# Editing a nanobody against a GCN5-related N-acetyltransferase

The target is a GCN5-related N-acetyltransferase from Burkholderiales.

Target sequence: MIPVMLSLAPVAACDFEEMLAIRMETLRESLERLGRFDPARARERLEAGFAPEYMRHIVQDDQRVGYITLRPASGQVPRTLQLDHLYIRPIFQSGGIGAWALDWAKAQALLQDCDITLSALKQSAANRFYLRHGFIQVGESEFDLDYRWSQSRGVPA

Starting nanobody, numbered sequentially along the chain: EVQLVESGGGQVETGGSLRLSCQASGSISLIGFNAWFRQRPGKEREFVATIFVRGSLKTYGSSVKGRFTISRDNAKSTVYLQMNSLKPEDTAVYYCYALLRSSSSWGQGTQVTVSS

Co-folded model of the target and the binder:
Amino acid sequence: MIPVMLSLAPVAACDFEEMLAIRMETLRESLERLGRFDPARARERLEAGFAPEYMRHIVQDDQRVGYITLRPASGQVPRTLQLDHLYIRPIFQSGGIGAWALDWAKAQALLQDCDITLSALKQSAANRFYLRHGFIQVGESEFDLDYRWSQSRGVPA
Amino acid sequence: EVQLVESGGGQVETGGSLRLSCQASGSISLIGFNAWFRQRPGKEREFVATIFVRGSLKTYGSSVKGRFTISRDNAKSTVYLQMNSLKPEDTAVYYCYALLRSSSSWGQGTQVTVSS
């Protein structure tokens, strides 16, 4: 098996339009199914959440293939990171890139002694993905299911 | 499930070196990354280093960066921690860790003692 070169790269303010395109491309099918695909809303949502210090490009063999956003969630007990975005361009999906990026998020959580929380659109494939990777459903809203991943914190038995 | 067994601990003088090994067995294809942690006497567990089994990413705790190196031999399913320029504050039980898709696995720990 030949290893794929995966890495993370810093996000700069000038990357906004590229990341918006990735967000829309990734979510289009799911949002159209719900009658909620709206490019103006997508831009507004990314503008409101744009924080380069918490964002990373996902890079495969020197090509930006997606991005991940992982930020502190205030007021949470235990301490928690919020996984706001994990988007992989459709052409690059099913190659294990999402799992790799999720492992990175878990490593950050482990380093910082945090859990991870996230929300996924109901009936999207993302739900099976997070369940398969050790997340447990902890809530529900009108359009989303809420998930949590809890790290092992004790000294090994 | 993955089982982890550490080895290579022992006593060494300040400034010395040790190499810890962590042998993995079982369903090792499910490991996303490996890590080393340590627990000093009377202290909480602290992060030492990570290595991803896919890709080239390595990360170190600030107190060990530049002195410790994590590596992995995929053919032997073994993770290493090369510890150089050891200090008394590095005295701890060192634990190997593996993150799997839906769970995690810890080794039993190996004692490292650095004498002044």

All structures and effects on binding here are computed rather than measured, and may be mistaken.

1. What does G55N + S56N do in the binder's CDR2, where G55 grazes target V4 and L6, and S56 grazes target M5? The pair is computed to be strongly unfavorable, so the starting design remains the running best. No reliable binding pose emerges. The loop may need glycine's small size or backbone freedom at 55, though either edit could be responsible.

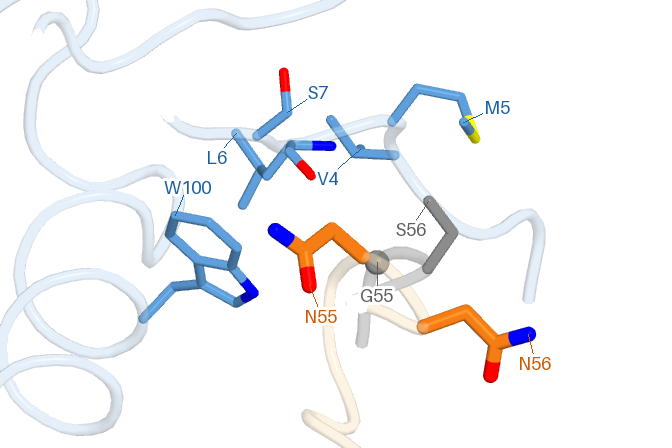
G55N + S56N overlaid on the earlier pose near target V4, M5 and L6, with old side chains gray, new ones orange and target residues blue. The close-ups each come from a single predicted structure, whose polar contacts are dashed; the text follows the consensus of the predictions, so the two can differ.

2. How does F33Q + G55A fare, given that CDR1's F33 rests on target helix residues D103, K106, A107 and L110, while G55 brushes target V4 and L6? It is computed to be very unfavorable, and the binder cannot be placed with confidence. Polar glutamine is probably a poor substitute for a ring covering the helix, but alanine may also strain CDR2.

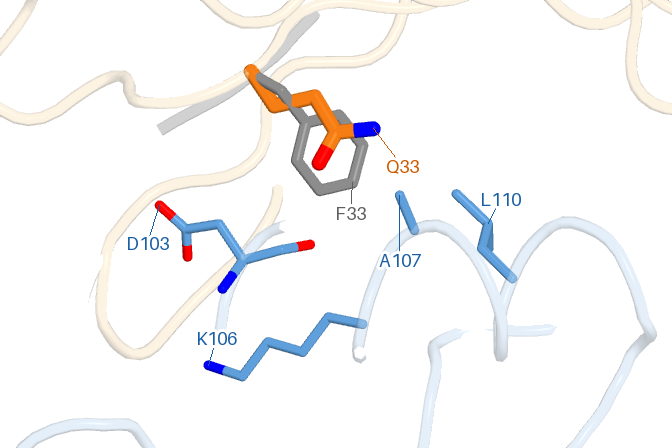
F33Q overlaid on the earlier pose, with target D103, K106, A107 and L110.

3. What follows from F52L + G55R, when CDR2's F52 lies against target D103, W104 and A107, and G55 skims target V4 and L6? The effect is computed to be strongly unfavorable, leaving no dependable pose. Leucine offers less surface than phenylalanine, and a long, charged arginine may not fit where glycine sits.

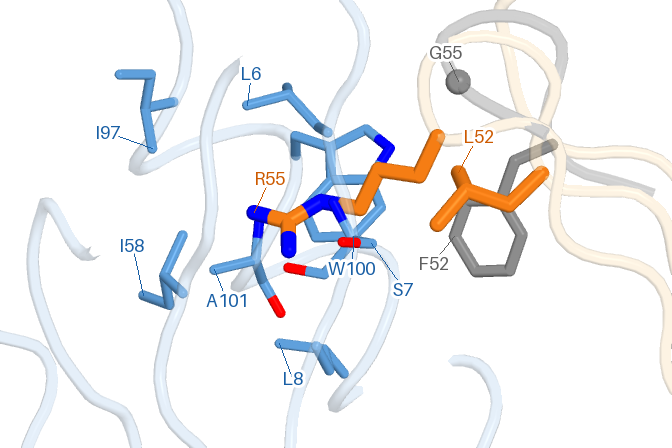
F52L + G55R overlaid on the earlier pose, with target L6, L8, I97 and W100.

4. What about F33H + R101N? Binder F33 covers target D103, K106, A107 and L110; CDR3's R101 makes a backbone hydrogen bond to target K106 and leans on target H133 and the similarly charged R132. The edits are computed to be highly unfavorable, and the pose is uncertain. Any relief from charge repulsion seems outweighed, perhaps by a more polar ring at 33 or a shorter reach at 101.

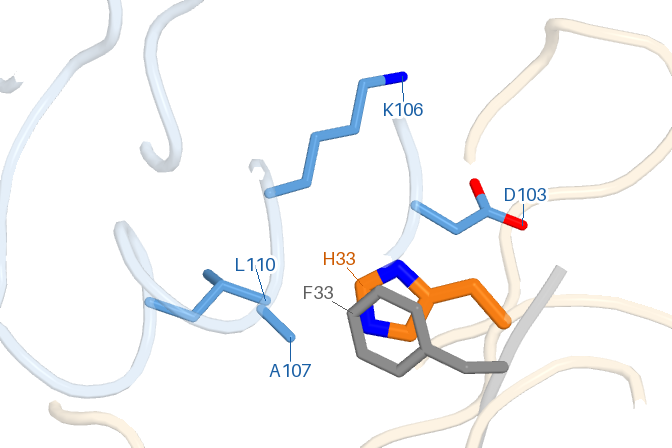
F33H beside target D103, K106, A107 and L110.

5. What does R54I + S102A change? In CDR2, R54 contacts target L6, G96 and W100 and hydrogen-bonds to the target backbone at G95 and G96; CDR3's S102 just reaches target R132, H133 and G134. This pair is computed to be strongly favorable, and both edits enter the running best. I54 gives up the G95 and G96 bonds but keeps its packing and a backbone hydrogen bond with W100, while A102 stays peripheral. Binder F52 gains target W100 and framework F47 gains target L110, although binder Y95 loses target V155. A compact hydrophobic residue at 54 may seat the binder better on the helix, but its share cannot be separated from that of A102.

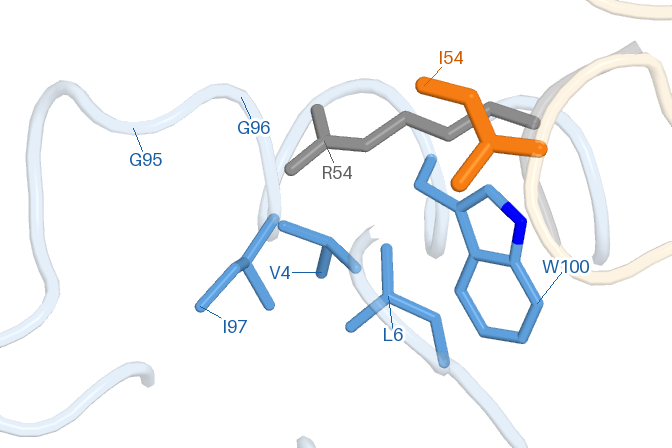
R54I among target L6, G95, G96 and W100.

6. How does I54T + R101Q compare? Binder I54 rests on target W100, and R101 on target R132 and H133, with backbone hydrogen bonds to target W100 and K106 respectively. The change is computed to be very unfavorable and gives no trustworthy pose. Threonine is branched like isoleucine, but its hydroxyl may suit the tryptophan poorly; glutamine may also cover less of the target than arginine.

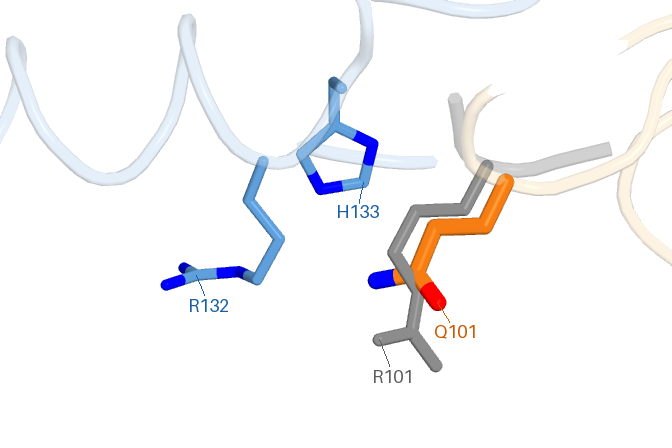
R101Q beside target R132 and H133.

7. What comes of L30A + S56G, at CDR1 and CDR2 positions with no lasting target contact? The pair is computed to be favorable and joins R54I + S102A in the running best. Neither new residue touches the target consistently, so contacts do not explain the gain. An effect on loop shape is possible.

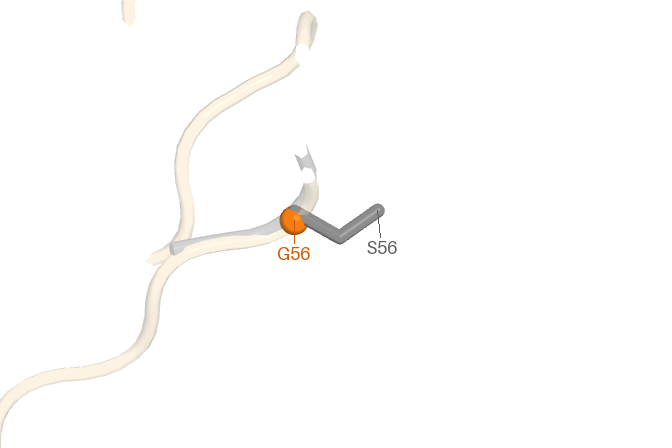
S56G, with no target residue near enough to be drawn.

8. What happens with G55F + R101K, where G55 brushes target L6 and R101 engages target K106, R132 and H133? Against the running best, it is computed to be strongly unfavorable. K101 preserves arginine's contacts and F55 spreads over target V4, M5 and L6, but binder I54 loses its L6 contact and its backbone hydrogen bond to target W100. The added ring plausibly displaces its neighbor, though a cost from lysine is not excluded.

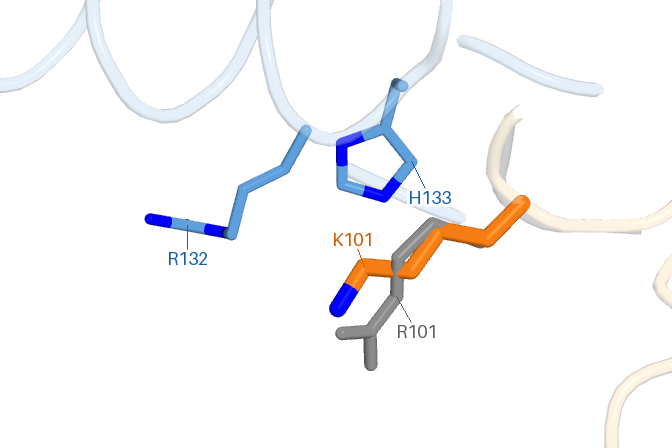
R101K next to target R132 and H133.

9. How does the binder take T59G + L99F, with CDR2's T59 grazing target L111 and CDR3's L99 resting on target D103 and K106? The result is computed to be highly unfavorable. G59 has no steady contact, F99 meets the same partners as leucine, and binder F33 loses target K106. The larger ring may crowd F33, or glycine may loosen the end of CDR2.

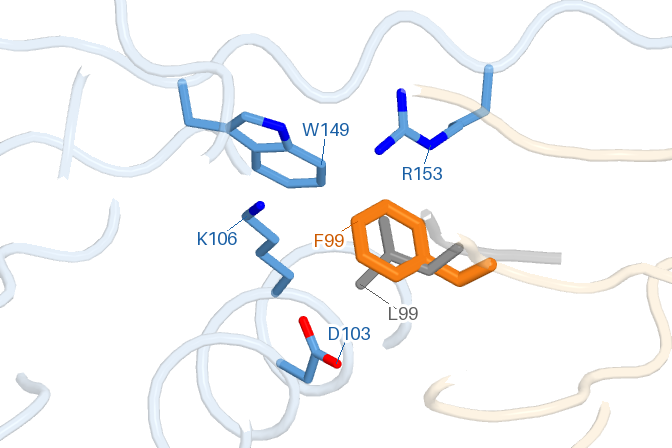
L99F with target D103, K106, W149 and R153.

10. Where does F52L + L99N lead, given that F52 covers target W100, D103, W104 and A107, and L99 meets target D103 and K106? It is computed to be roughly neutral, and the running best is unchanged. L52 retains the tryptophans, while N99 only skims target D103, K106 and W149. Binder T50 and T59 settle onto target A107 and L111 respectively, and binder R101 leaves the like-charged target R132. These shifts may offset the lost packing. Leucine's tolerance here also points toward G55R as the problem in trial 3, although the backgrounds differ.

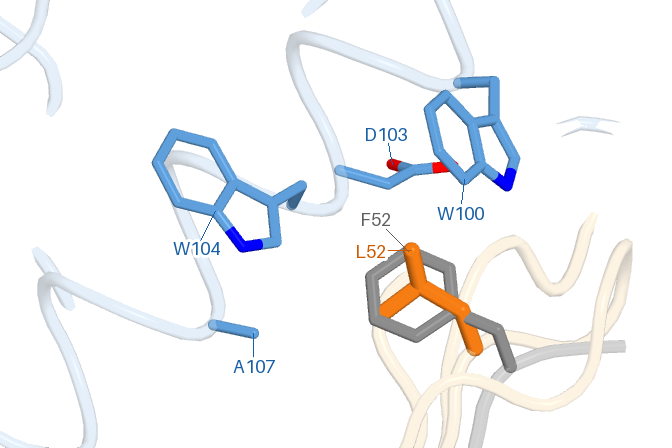
F52L against target W100, D103, W104 and A107.

11. What is the effect of F52S + Y97W, when F52 spans target W100, D103, W104 and A107, and CDR3's Y97 touches target L110? This combination is computed to be strongly unfavorable. S52 hydrogen-bonds to W100, W97 still meets L110, and binder L57 gains contact with W100. The new bond probably cannot repay the hydrophobic surface lost at 52, and the bulk of W97 may add a cost.

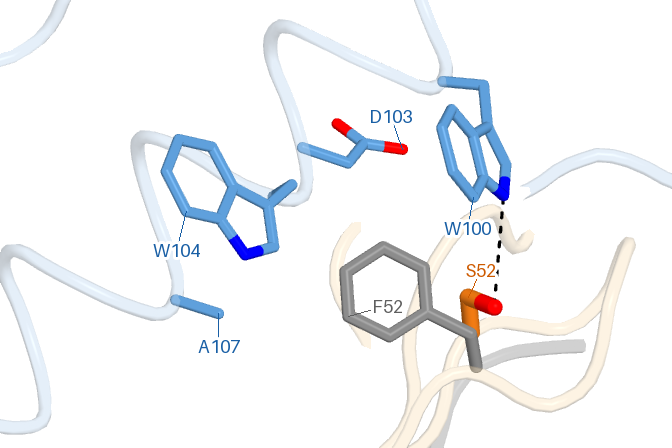
F52S facing target W100, D103, W104 and A107.

12. What if F52V + I54F moves the aromatic ring along CDR2? F52 lies on target W100, D103, W104 and A107, while I54 in the running best contacts target L6 and W100. The exchange is computed to be very unfavorable, with no reliable placement of the binder. Valine may be too short at 52, or phenylalanine too large at 54.

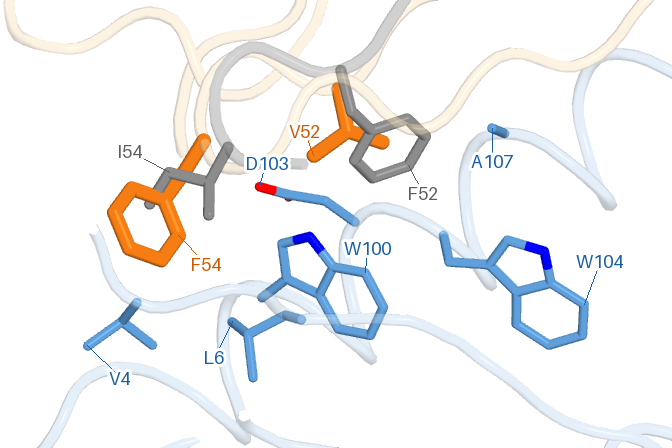
F52V + I54F near target L6, W100, W104 and A107.

13. How does G32Y + I54V turn out, where CDR1's G32 lightly touches target D103 and I54 sits against target L6 and W100? It is computed to be strongly unfavorable, and the pose is too uncertain to assign contacts. Tyrosine could distort the loop beside binder F33, while valine trims the hydrophobic surface offered to W100.

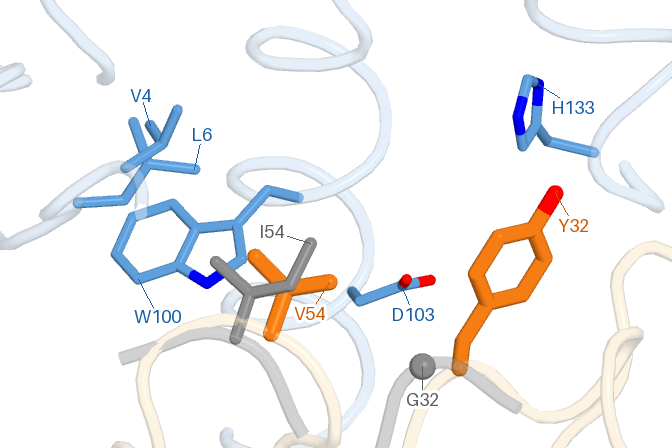
G32Y + I54V with target L6, W100, D103 and H133.

14. What does G32Y + T50V do, given only glancing contacts from G32 to target D103 and from CDR2's T50 to target A107? The edits are computed to be highly unfavorable. Y32 now presses on D103 and V50 on A107, so the contacts alone do not account for the decline. Both variants carrying G32Y fare badly, which suggests a need for glycine without isolating it.

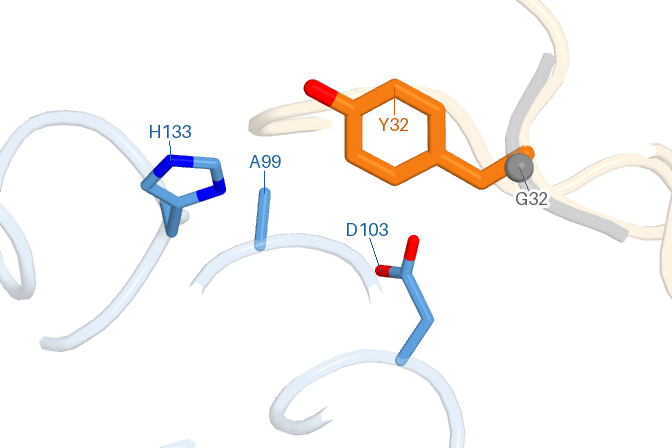
G32Y beside target A99, D103 and H133.

15. What results from F52E + L99R, which puts charges where F52 meets target W100, D103, W104 and A107, and L99 meets target D103 and K106? The outcome is computed to be strongly unfavorable, and no convincing pose is found. Glutamate would probably bury a negative charge near D103 and the tryptophans. Arginine could pair with D103, but would also approach the positive K106.

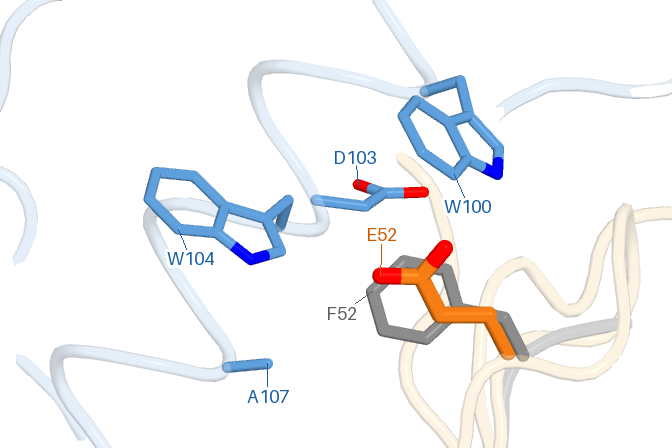
F52E overlaid on the earlier pose, with target W100, D103, W104 and A107.

16. How about T59R + L100D, where T59 brushes target L111 and CDR3's L100 brushes target K106? This pair is computed to be very unfavorable. R59 only grazes target W104, and D100 forms no steady contact, even with K106. Binder F47 loses target L110, binder L99 loses target D103, and the charge of binder R101 is no longer close to target R132. New charges at the rim may disturb the central packing.

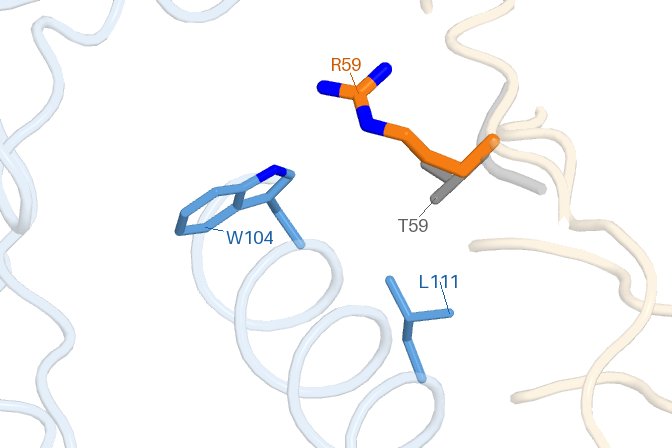
T59R with target W104 and L111.

17. What does G55S + L99P bring, with G55 skimming target L6 and L99 lying on target D103 and K106? It is computed to be strongly unfavorable, without a dependable pose. Proline restricts the backbone and removes an amide hydrogen, which may reshape CDR3; serine may deprive CDR2 of a conformation that glycine allows.

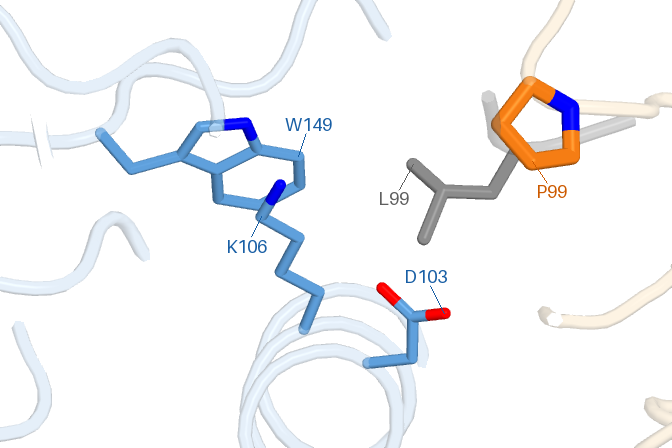
L99P overlaid on the earlier pose, with target D103, K106 and W149.

The best design overall carries L30A + R54I + S56G + S102A. It is computed to be far more favorable than the start, and its interface is predicted with confidence.

Final sequence: EVQLVESGGGQVETGGSLRLSCQASGSISAIGFNAWFRQRPGKEREFVATIFVIGGLKTYGSSVKGRFTISRDNAKSTVYLQMNSLKPEDTAVYYCYALLRASSSWGQGTQVTVSS

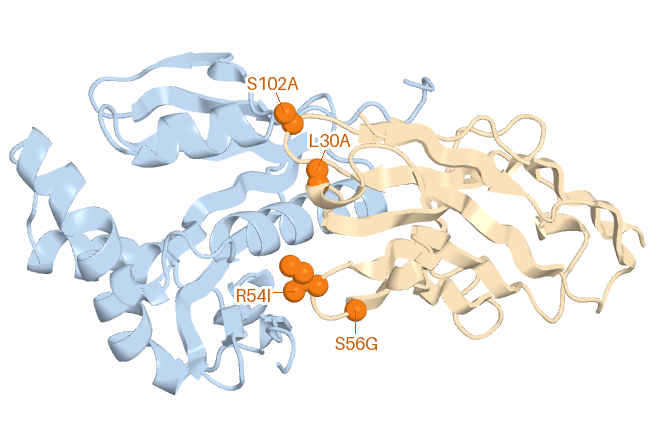
The final complex, with the target pale blue, the binder pale orange and side chains that differ from the start as orange spheres.

The predictions favor a binder that lays hydrophobic side chains along the target helix from W100 to L111. Binder F33 and F52 cover much of it, L99 rests on target D103 and K106, and F37, F47 and Y97 gather around target L110. Position 52 appears to need a sizeable nonpolar residue: phenylalanine serves, and leucine is tolerated alongside L99N. At 54, the favored designs have isoleucine against target L6 and W100, with a backbone hydrogen bond to W100. They keep R101, with its backbone bond to target K106, despite the nearby positive charge of target R132. Binder framework residues F37, R45 and W106 add contact with target R153.

The predictions also favor small residues around this surface: glycine at binder 32, 55 and 56, and alanine at 30 and 102. They disfavor variants with polar residues at 33, 52 or 54, replacements for G32 or G55, phenylalanine, arginine or proline at 99, or new charges at 59 and 100. Because the edits come in pairs, each single-position preference remains an inference.